Researcher: The target is the lysozyme inhibitor LprI-like N-terminal domain-containing protein from Duganella.

Target sequence: MSRPLSAFTFALVLVLGAGSAHARDCATATSTRDMNACAAGTQKAAEDRLNTEYQRVRDTLDRGAIRTQFVAAQRLWIKFREADCKTVLALYGTGSARTVMYLGCMQDRAETRTRELERFTGPG

Starting minibinder sequence: MTREELKRIKREYQEMLSFLFKQIQSLRALGKENPDNAELIRSIRLGAERTFRKVDIQSQKVKDLLNQ

Folding the sequences together gives this model.
Amino acid sequence: MSRPLSAFTFALVLVLGAGSAHARDCATATSTRDMNACAAGTQKAAEDRLNTEYQRVRDTLDRGAIRTQFVAAQRLWIKFREADCKTVLALYGTGSARTVMYLGCMQDRAETRTRELERFTGPG
Amino acid sequence: MTREELKRIKREYQEMLSFLFKQIQSLRALGKENPDNAELIRSIRLGAERTFRKVDIQSQKVKDLLNQ
């Protein structure tokens, strides 16, 4: 019966202070318009993080063959993501959920690529 | 998605695979020629290899749809 408040309160505070925050508004969005707006916001945030990490790595590279190959690899990855997420939408998207599914695909691929680019840290 | 759109996407994937294969080969050579940067070049190569595998998987799905 008697341990509800101190454990819950302490654990809740730690989770809020330590975790990767997700927008709670996205978890409660119910209309198509609200779900699309939430998906656009989270996709934009992921896109901004990807562009920041890409630029960080690119700017650490001297002009030459290594930088040229890095830029080319990112351009090919961008083309793949476009084709991949359009294909996912065409194969699996239904009606009013199409926009959310496309933006979710774009976000997921951006987040995965950002983690890959973080491994491109300099000579070590 | 129409059959013509699937054929176009298949061609795009085939072009991507070709470019990625050439890039991976170039990065292997560059890594051997630049030992001071070998880990960085390896990271770029492994990223291109991951992209190649993802394109290959999606390319096979499109080929399967065209063969129905």

Modeller: The structures and binding effects here are all model predictions, not experimental findings.

Researcher: If the binder's first helix carries Gln23Ala, does it lose grip on the target?

Modeller: Yes, its predicted grip loosens. Neither version settles into a reliable position on the target, so contacts cannot explain the decline. The starting sequence remains the working design.

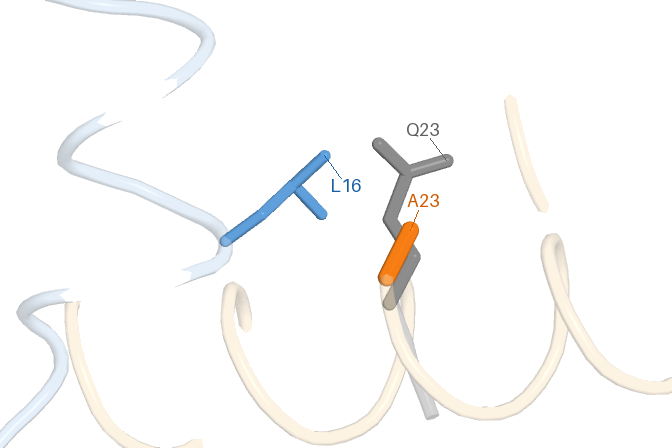
Gln23Ala near target Leu16, with the old binder overlaid on the new pose, the old side chain gray, the new one orange and the target residue blue. In every panel, a dashed line is a polar contact in that particular model; the description keeps to bonds found in a majority of the models.

Researcher: What does Leu40Thr, in the second helix, do to binding?

Modeller: Improvement, and a large one in the prediction. The binder now takes a definite position, with Thr40 against target Phe120. A smaller side chain with a hydroxyl may suit this target loop, though there is no dependable leucine pose for comparison. The edit joins the working design.

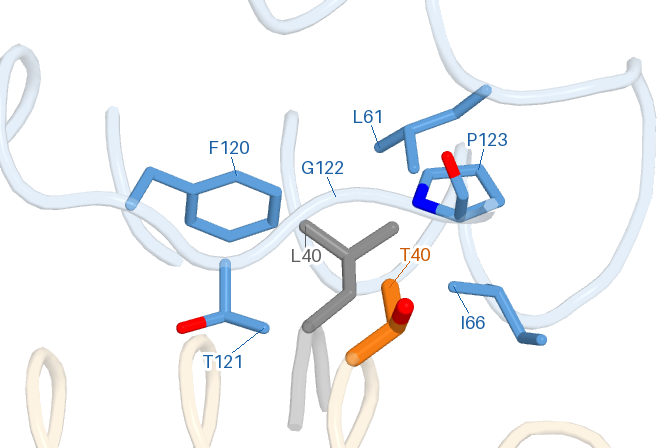
Leu40Thr with target Leu61, Ile66 and the loop from Phe120 to Pro123.

Researcher: Should I expect Gln23Asn to boost binding?

Modeller: Yes, a large boost is predicted, and the edit stays. Like glutamine, asparagine hydrogen-bonds to the backbone and side chain of target Gln69 and rests on Ala73. The gains come elsewhere: binder Ser26 meets target Gln69, Glu39 meets target Thr121, and Thr51 meets target Trp77. The shorter amide perhaps lets the helices seat better while keeping its bonds.

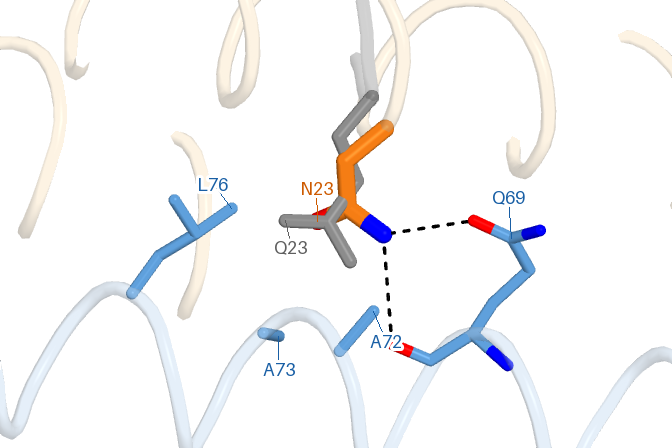
Gln23Asn with target Gln69, Ala72, Ala73 and Leu76.

Researcher: With Tyr13Trp and Asn23Met, is the binder a weaker or stronger partner?

Modeller: Much weaker, the model suggests, so neither is kept. Trp13 retains tyrosine's contacts with target Phe80 and Ala83 and adds Asp84. Met23 lies on target Ala72, Ala73 and Leu76 but gives up the hydrogen bonds to Gln69. Binder Ser26 also leaves Gln69, and Gln58 leaves target Phe80. The lost bonds are a plausible cause, but tryptophan's bulk could also contribute.

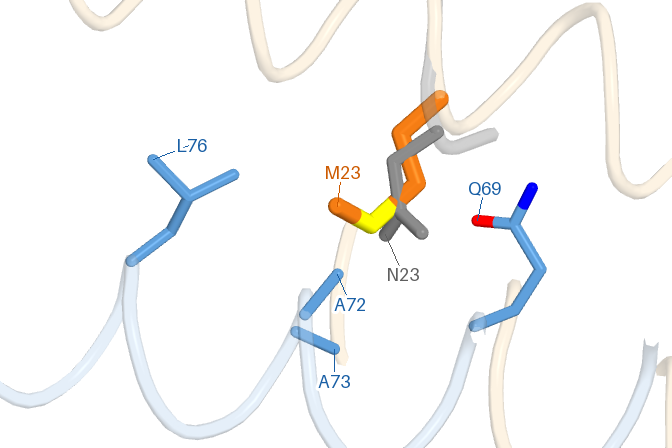
Asn23Met with target Gln69, Ala72, Ala73 and Leu76.

Researcher: Would Leu30Arg, late in the first helix, loosen the grip?

Modeller: Yes, sharply in the prediction. Leucine covers target Ala65 and Ile66, whereas arginine abandons them to hydrogen-bond with Gln69. Binder Ser26 also bonds to Gln69, but Asn23 loses its hold on that residue's backbone and on target Ala73. The new polar contacts seem a poor trade for covering a nonpolar patch, and Leu30 stays.

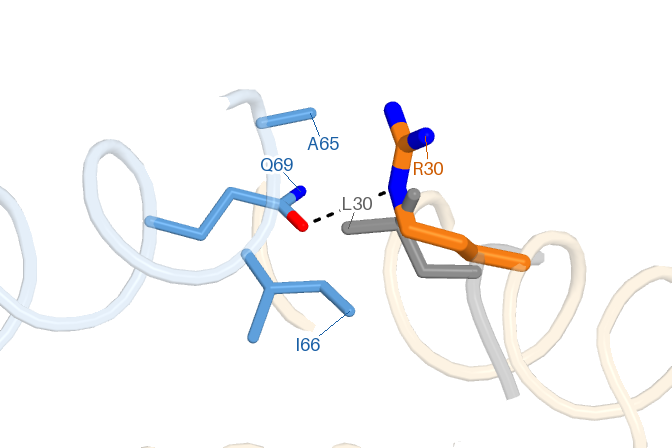
Leu30Arg with target Ala65, Ile66 and Gln69.

Researcher: How would you sum up Ile9Leu together with Lys54Gly?

Modeller: A large predicted improvement, and both enter the working design. In the first helix, Ile9 only grazes target Thr87, while Leu9 fits against Ala83, Lys86 and Thr87. In the second, Gly54 gives up lysine's salt bridge to target Glu116 and most of its contact with Phe80. Binder Met1 now reaches target Lys86, and Tyr13 bonds to the backbone of target Ala83 and Asp84. Leucine's shape may fit better, or removing lysine may make room; this trial cannot separate the two.

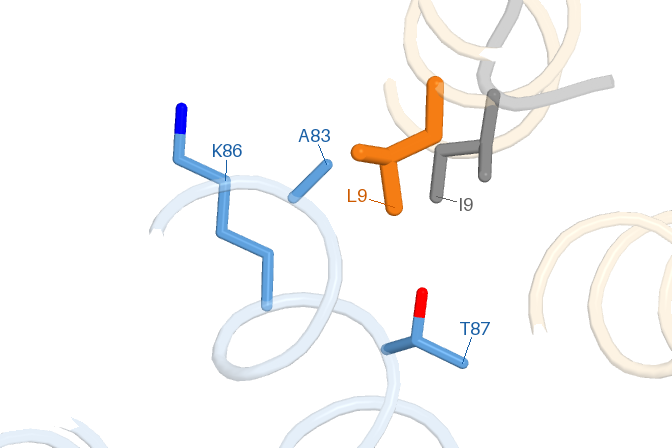
Ile9Leu with target Ala83, Lys86 and Thr87.

Researcher: Is a boost likely from Glu12Phe with Tyr13Thr?

Modeller: No, expect a steep decline, so both are dropped. Glu12 hardly reaches target Ala83, while Phe12 lies against it and Lys79. Thr13, however, has no lasting contact, losing tyrosine's packing on target Phe80 and Ala83 and all its hydrogen bonds. Binder Leu9, Gln58 and Lys61 also shed contacts. Either edit, or the combination, could be responsible.

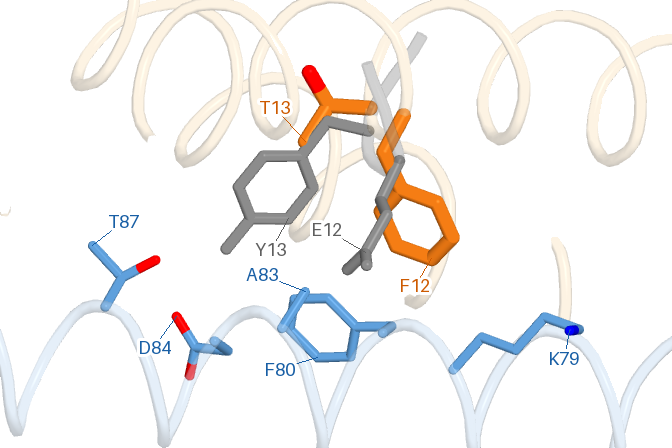
Tyr13Thr and Glu12Phe with target Lys79, Phe80, Ala83, Asp84 and Thr87.

Researcher: Does Gly54Tyr make a weaker or stronger partner?

Modeller: Far weaker, by prediction. Tyrosine lies against target Phe80, which glycine only brushes, but binder Met1 and Leu9 leave target Lys86, and Tyr13 loses its bond to the target's Ala83 backbone. Lys54 also goes with the absence of the Lys86 contact from Met1 and that backbone bond, so a large side chain here may hold this end of the binder away. Gly54 stays.

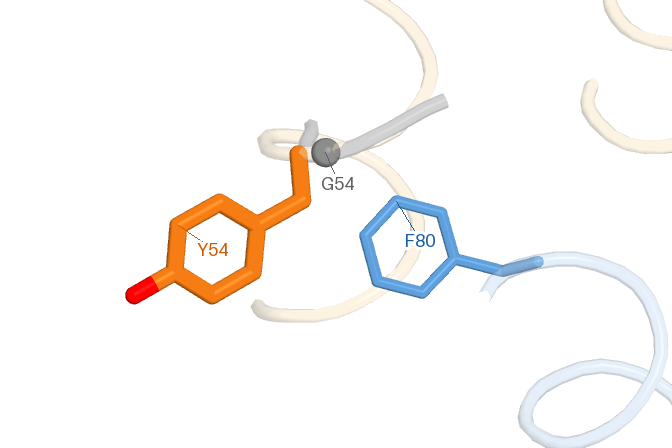
Gly54Tyr with target Phe80.

Researcher: Would the binder lose grip with Phe19Trp, midway along the first helix?

Modeller: No, its predicted grip stays about the same. Both aromatic side chains lean on target Leu76, and the larger one finds no new partner. The working design keeps phenylalanine.

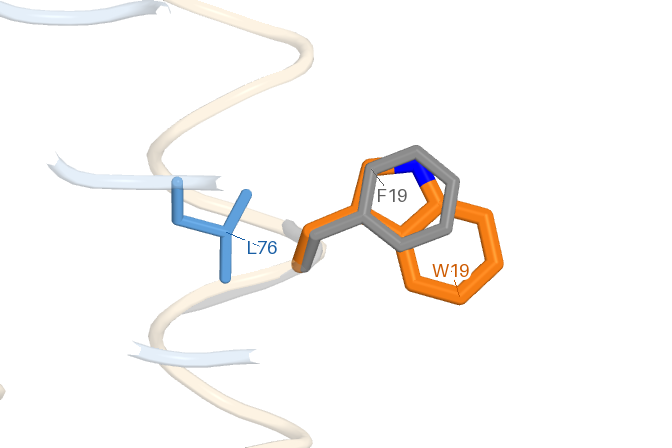
Phe19Trp with target Leu76.

Researcher: In brief, what effect does Tyr13Phe have?

Modeller: Essentially none is predicted. The ring still sits on target Phe80 and Ala83, but without the hydroxyl it loses the hydrogen bonds to Thr87 and the backbone of Ala83 and Asp84. Those bonds apparently add little net benefit. With nothing gained, Tyr13 remains.

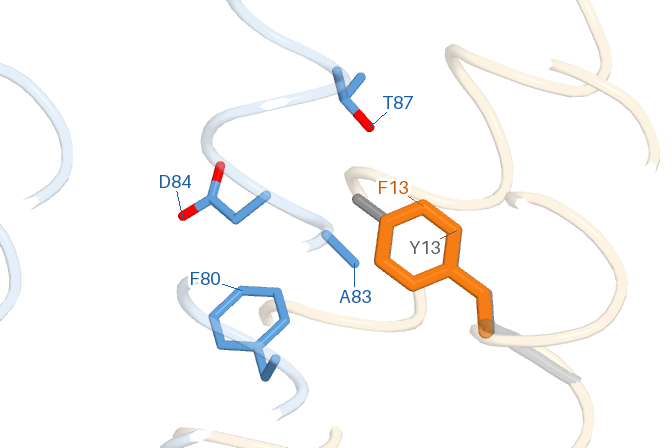
Tyr13Phe with target Phe80, Ala83, Asp84 and Thr87.

Researcher: Should Glu39Asp, in the second helix, boost binding?

Modeller: No, expect about the same binding. The shorter acid only skims target Thr121, which glutamate rests against, and binder Leu30 slips off target Gln69. Both contacts look peripheral. Glu39 is retained.

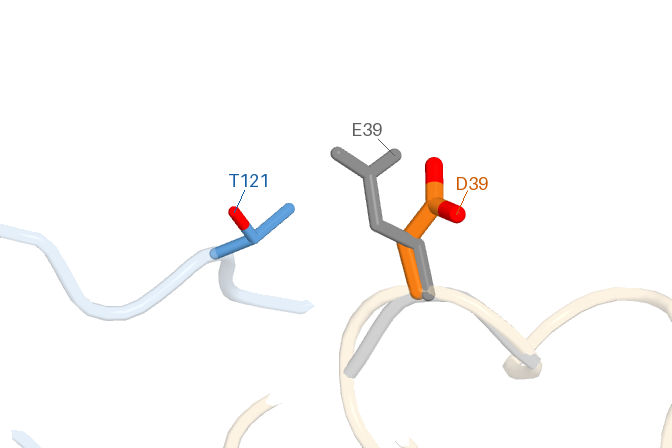
Glu39Asp with target Thr121.

Researcher: Is the variant with Leu30Val and Val62Ile weaker or stronger?

Modeller: Weaker in the model, and neither edit is adopted. Val30 still covers target Ala65 and Ile66 but no longer reaches Gln69. Late in the second helix, Ile62 loses valine's contact with target Thr87. Binder Gln58 also loses its bond to target Asp84, and Lys61 leaves target Leu91. Shape seems to matter even among nonpolar residues, though I cannot assign the cost to one edit.

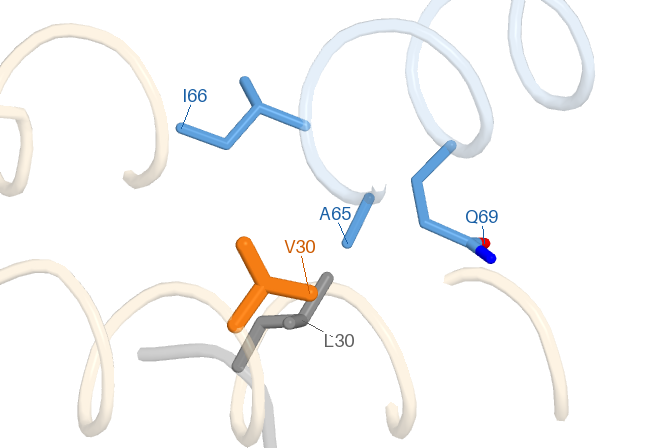
Leu30Val with target Ala65, Ile66 and Gln69.

Researcher: Would Ile44Pro cost the binder its grip?

Modeller: Yes, the predicted grip loosens greatly. Ile44 nestles against target Phe70 and Phe120, whereas with proline the binder has no reliable placement. Proline removes that branched side chain and lacks the backbone hydrogen a helix needs, so it probably harms both the contact and the second helix. Isoleucine stays.

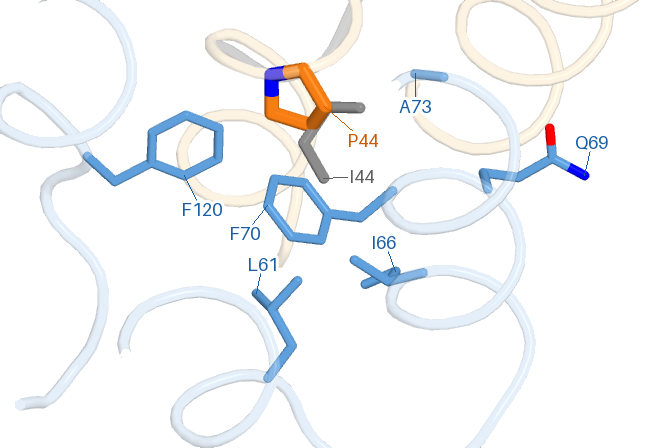
Ile44Pro with target Leu61, Ile66, Gln69, Phe70, Ala73 and Phe120.

Researcher: What is the verdict on Tyr13Ser?

Modeller: Neutral, roughly, in the prediction, so Tyr13 stays. Serine just brushes target Ala83, losing the ring's packing and the hydrogen bonds. Binder Gln58 shifts from target Phe80 and Asp84 to touch Ala83 and bond with Thr87, perhaps compensating. The ring is apparently dispensable, so its loss alone is a doubtful explanation for the decline with Glu12Phe and Tyr13Thr.

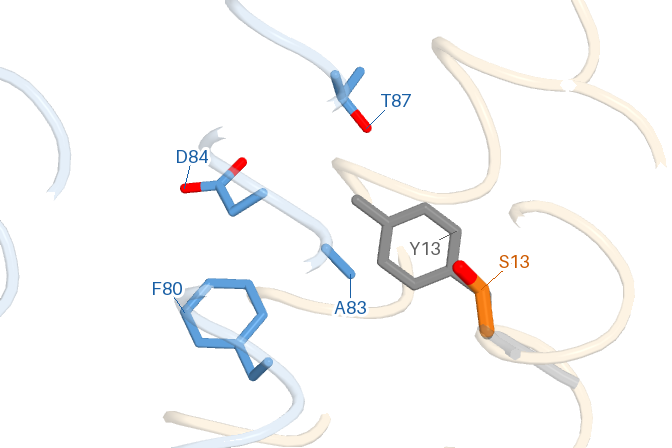
Tyr13Ser with target Phe80, Ala83, Asp84 and Thr87.

Researcher: Can I expect a boost from Leu6Ile with Leu20Lys, both in the first helix?

Modeller: No, little change is predicted, and neither is carried forward. Ile6 rests on target Ala90, which leucine only grazes. Lys20 loses leucine's contact with target Leu76, as does binder Phe19, but binder Thr51 and Phe52 take over there. Asn23 also loses its contacts with target Ala73 and the Gln69 backbone. Gains and losses may cancel.

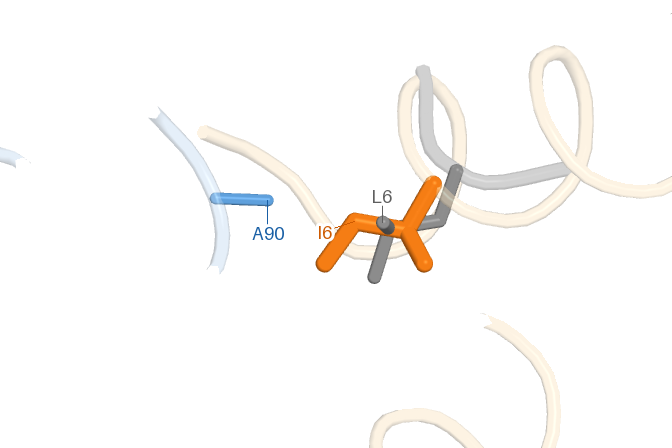
Leu6Ile with target Ala90.

Researcher: Does Arg50Tyr, midway along the second helix, give a weaker or stronger partner?

Modeller: A much weaker one, according to the model. Arginine forms a salt bridge with target Glu116, despite lying near the like-charged Arg113. Tyrosine touches Glu116 but cannot pair with its charge. Binder Met1 and Leu9 also leave target Lys86, and Tyr13 loses its bond to the target's Asp84 backbone. The salt bridge probably helps position the binder, and Arg50 stays.

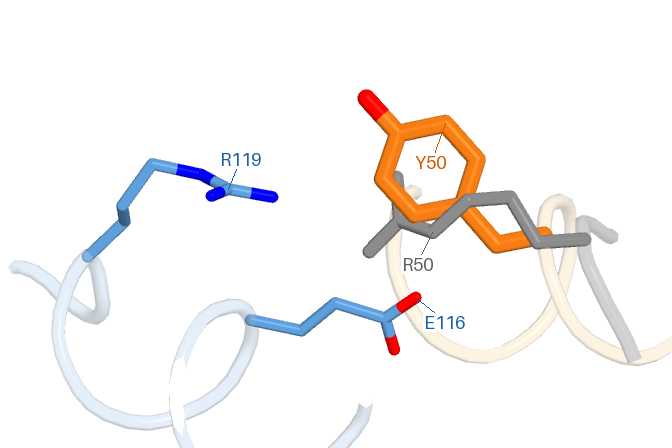
Arg50Tyr with target Glu116 and Arg119.

Researcher: Would the grip loosen with Asn23Gly?

Modeller: Yes, markedly in the prediction, and the binder no longer docks convincingly. Glycine has no side chain to bond with target Gln69 or rest on Ala73, and its flexibility may also weaken the first helix. The working design keeps Asn23.

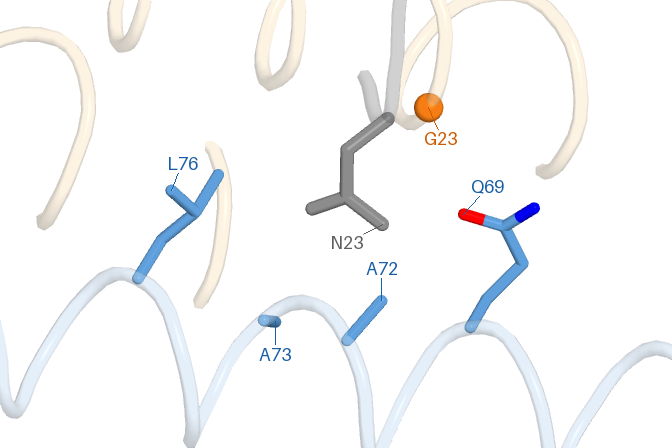
Asn23Gly with target Gln69, Ala72, Ala73 and Leu76.

Researcher: What is the consequence of Asn23His?

Modeller: Negligible, as computed. Histidine preserves the hydrogen bonds to target Gln69 and the Ala73 contact, and adds Ala72 and Leu76, while binder Ser26 and Leu30 come off Gln69. Hydrogen bonding seems important here, although glutamine's poorer showing suggests that geometry counts too. Asn23 remains.

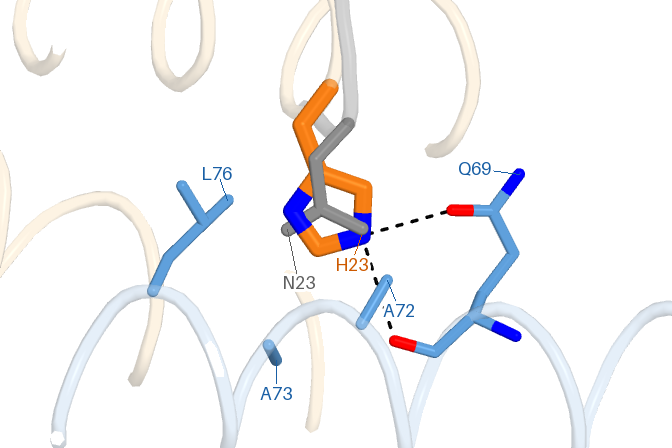
Asn23His with target Gln69, Ala72, Ala73 and Leu76.

Researcher: Should I expect Gln58Gly to boost binding?

Modeller: No, expect no real change, and Gln58 stays. Glutamine touches target Phe80 and hydrogen-bonds to Asp84, whereas glycine only skims Thr87. Binder Tyr13 also leaves Phe80, but Thr51 gains target Trp77 and Lys61 gains target Thr87. This region seems able to rearrange at little cost.

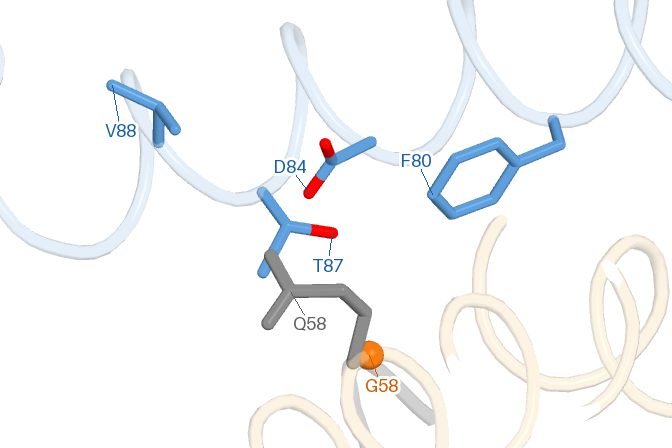
Gln58Gly with target Phe80, Asp84, Thr87 and Val88.

Researcher: Which design is best overall?

Modeller: The working design with Ile9Leu, Gln23Asn, Leu40Thr and Lys54Gly. It is predicted to bind far better than the start, with a confidently modelled interface.

Final sequence: MTREELKRLKREYQEMLSFLFKNIQSLRALGKENPDNAETIRSIRLGAERTFRGVDIQSQKVKDLLNQ

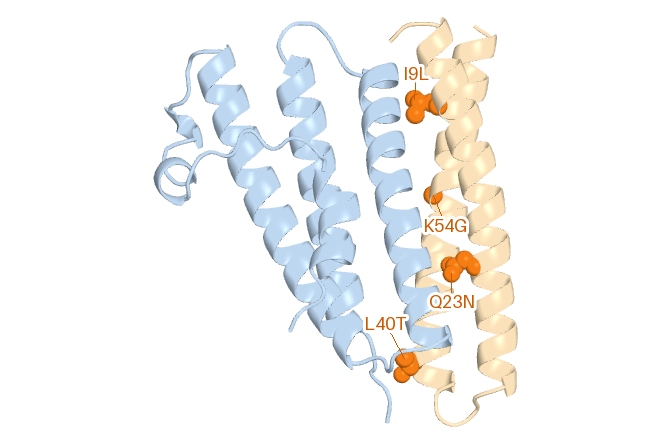
The final complex, with the target pale blue, the binder pale orange and the side chains that differ from the start as orange spheres.

Researcher: What does this target want from a binder?

Modeller: The predictions favor two intact helices, with nonpolar side chains on the target's nonpolar patches and a few well-placed polar ones. Binder Leu30 covers target Ala65 and Ile66, and Ile44 meets target Phe70 and Phe120. Position 23 favors asparagine or histidine bonding to target Gln69. Position 40 favors threonine, which in the final model bonds to the backbone of target Thr121 and Gly122, and position 50 favors arginine paired with target Glu116. Leucine at 9, against target Ala83, Lys86 and Thr87, is favored together with glycine at 54, beside target Phe80.

Binder positions 13, 19, 39 and 58 tolerate the single edits tried, so a visible contact need not be an essential one. The predictions argue against glycine at 23, arginine at 30, proline at 44 and tyrosine at 50 or 54, and against gaining a local contact at the expense of how the whole binder sits.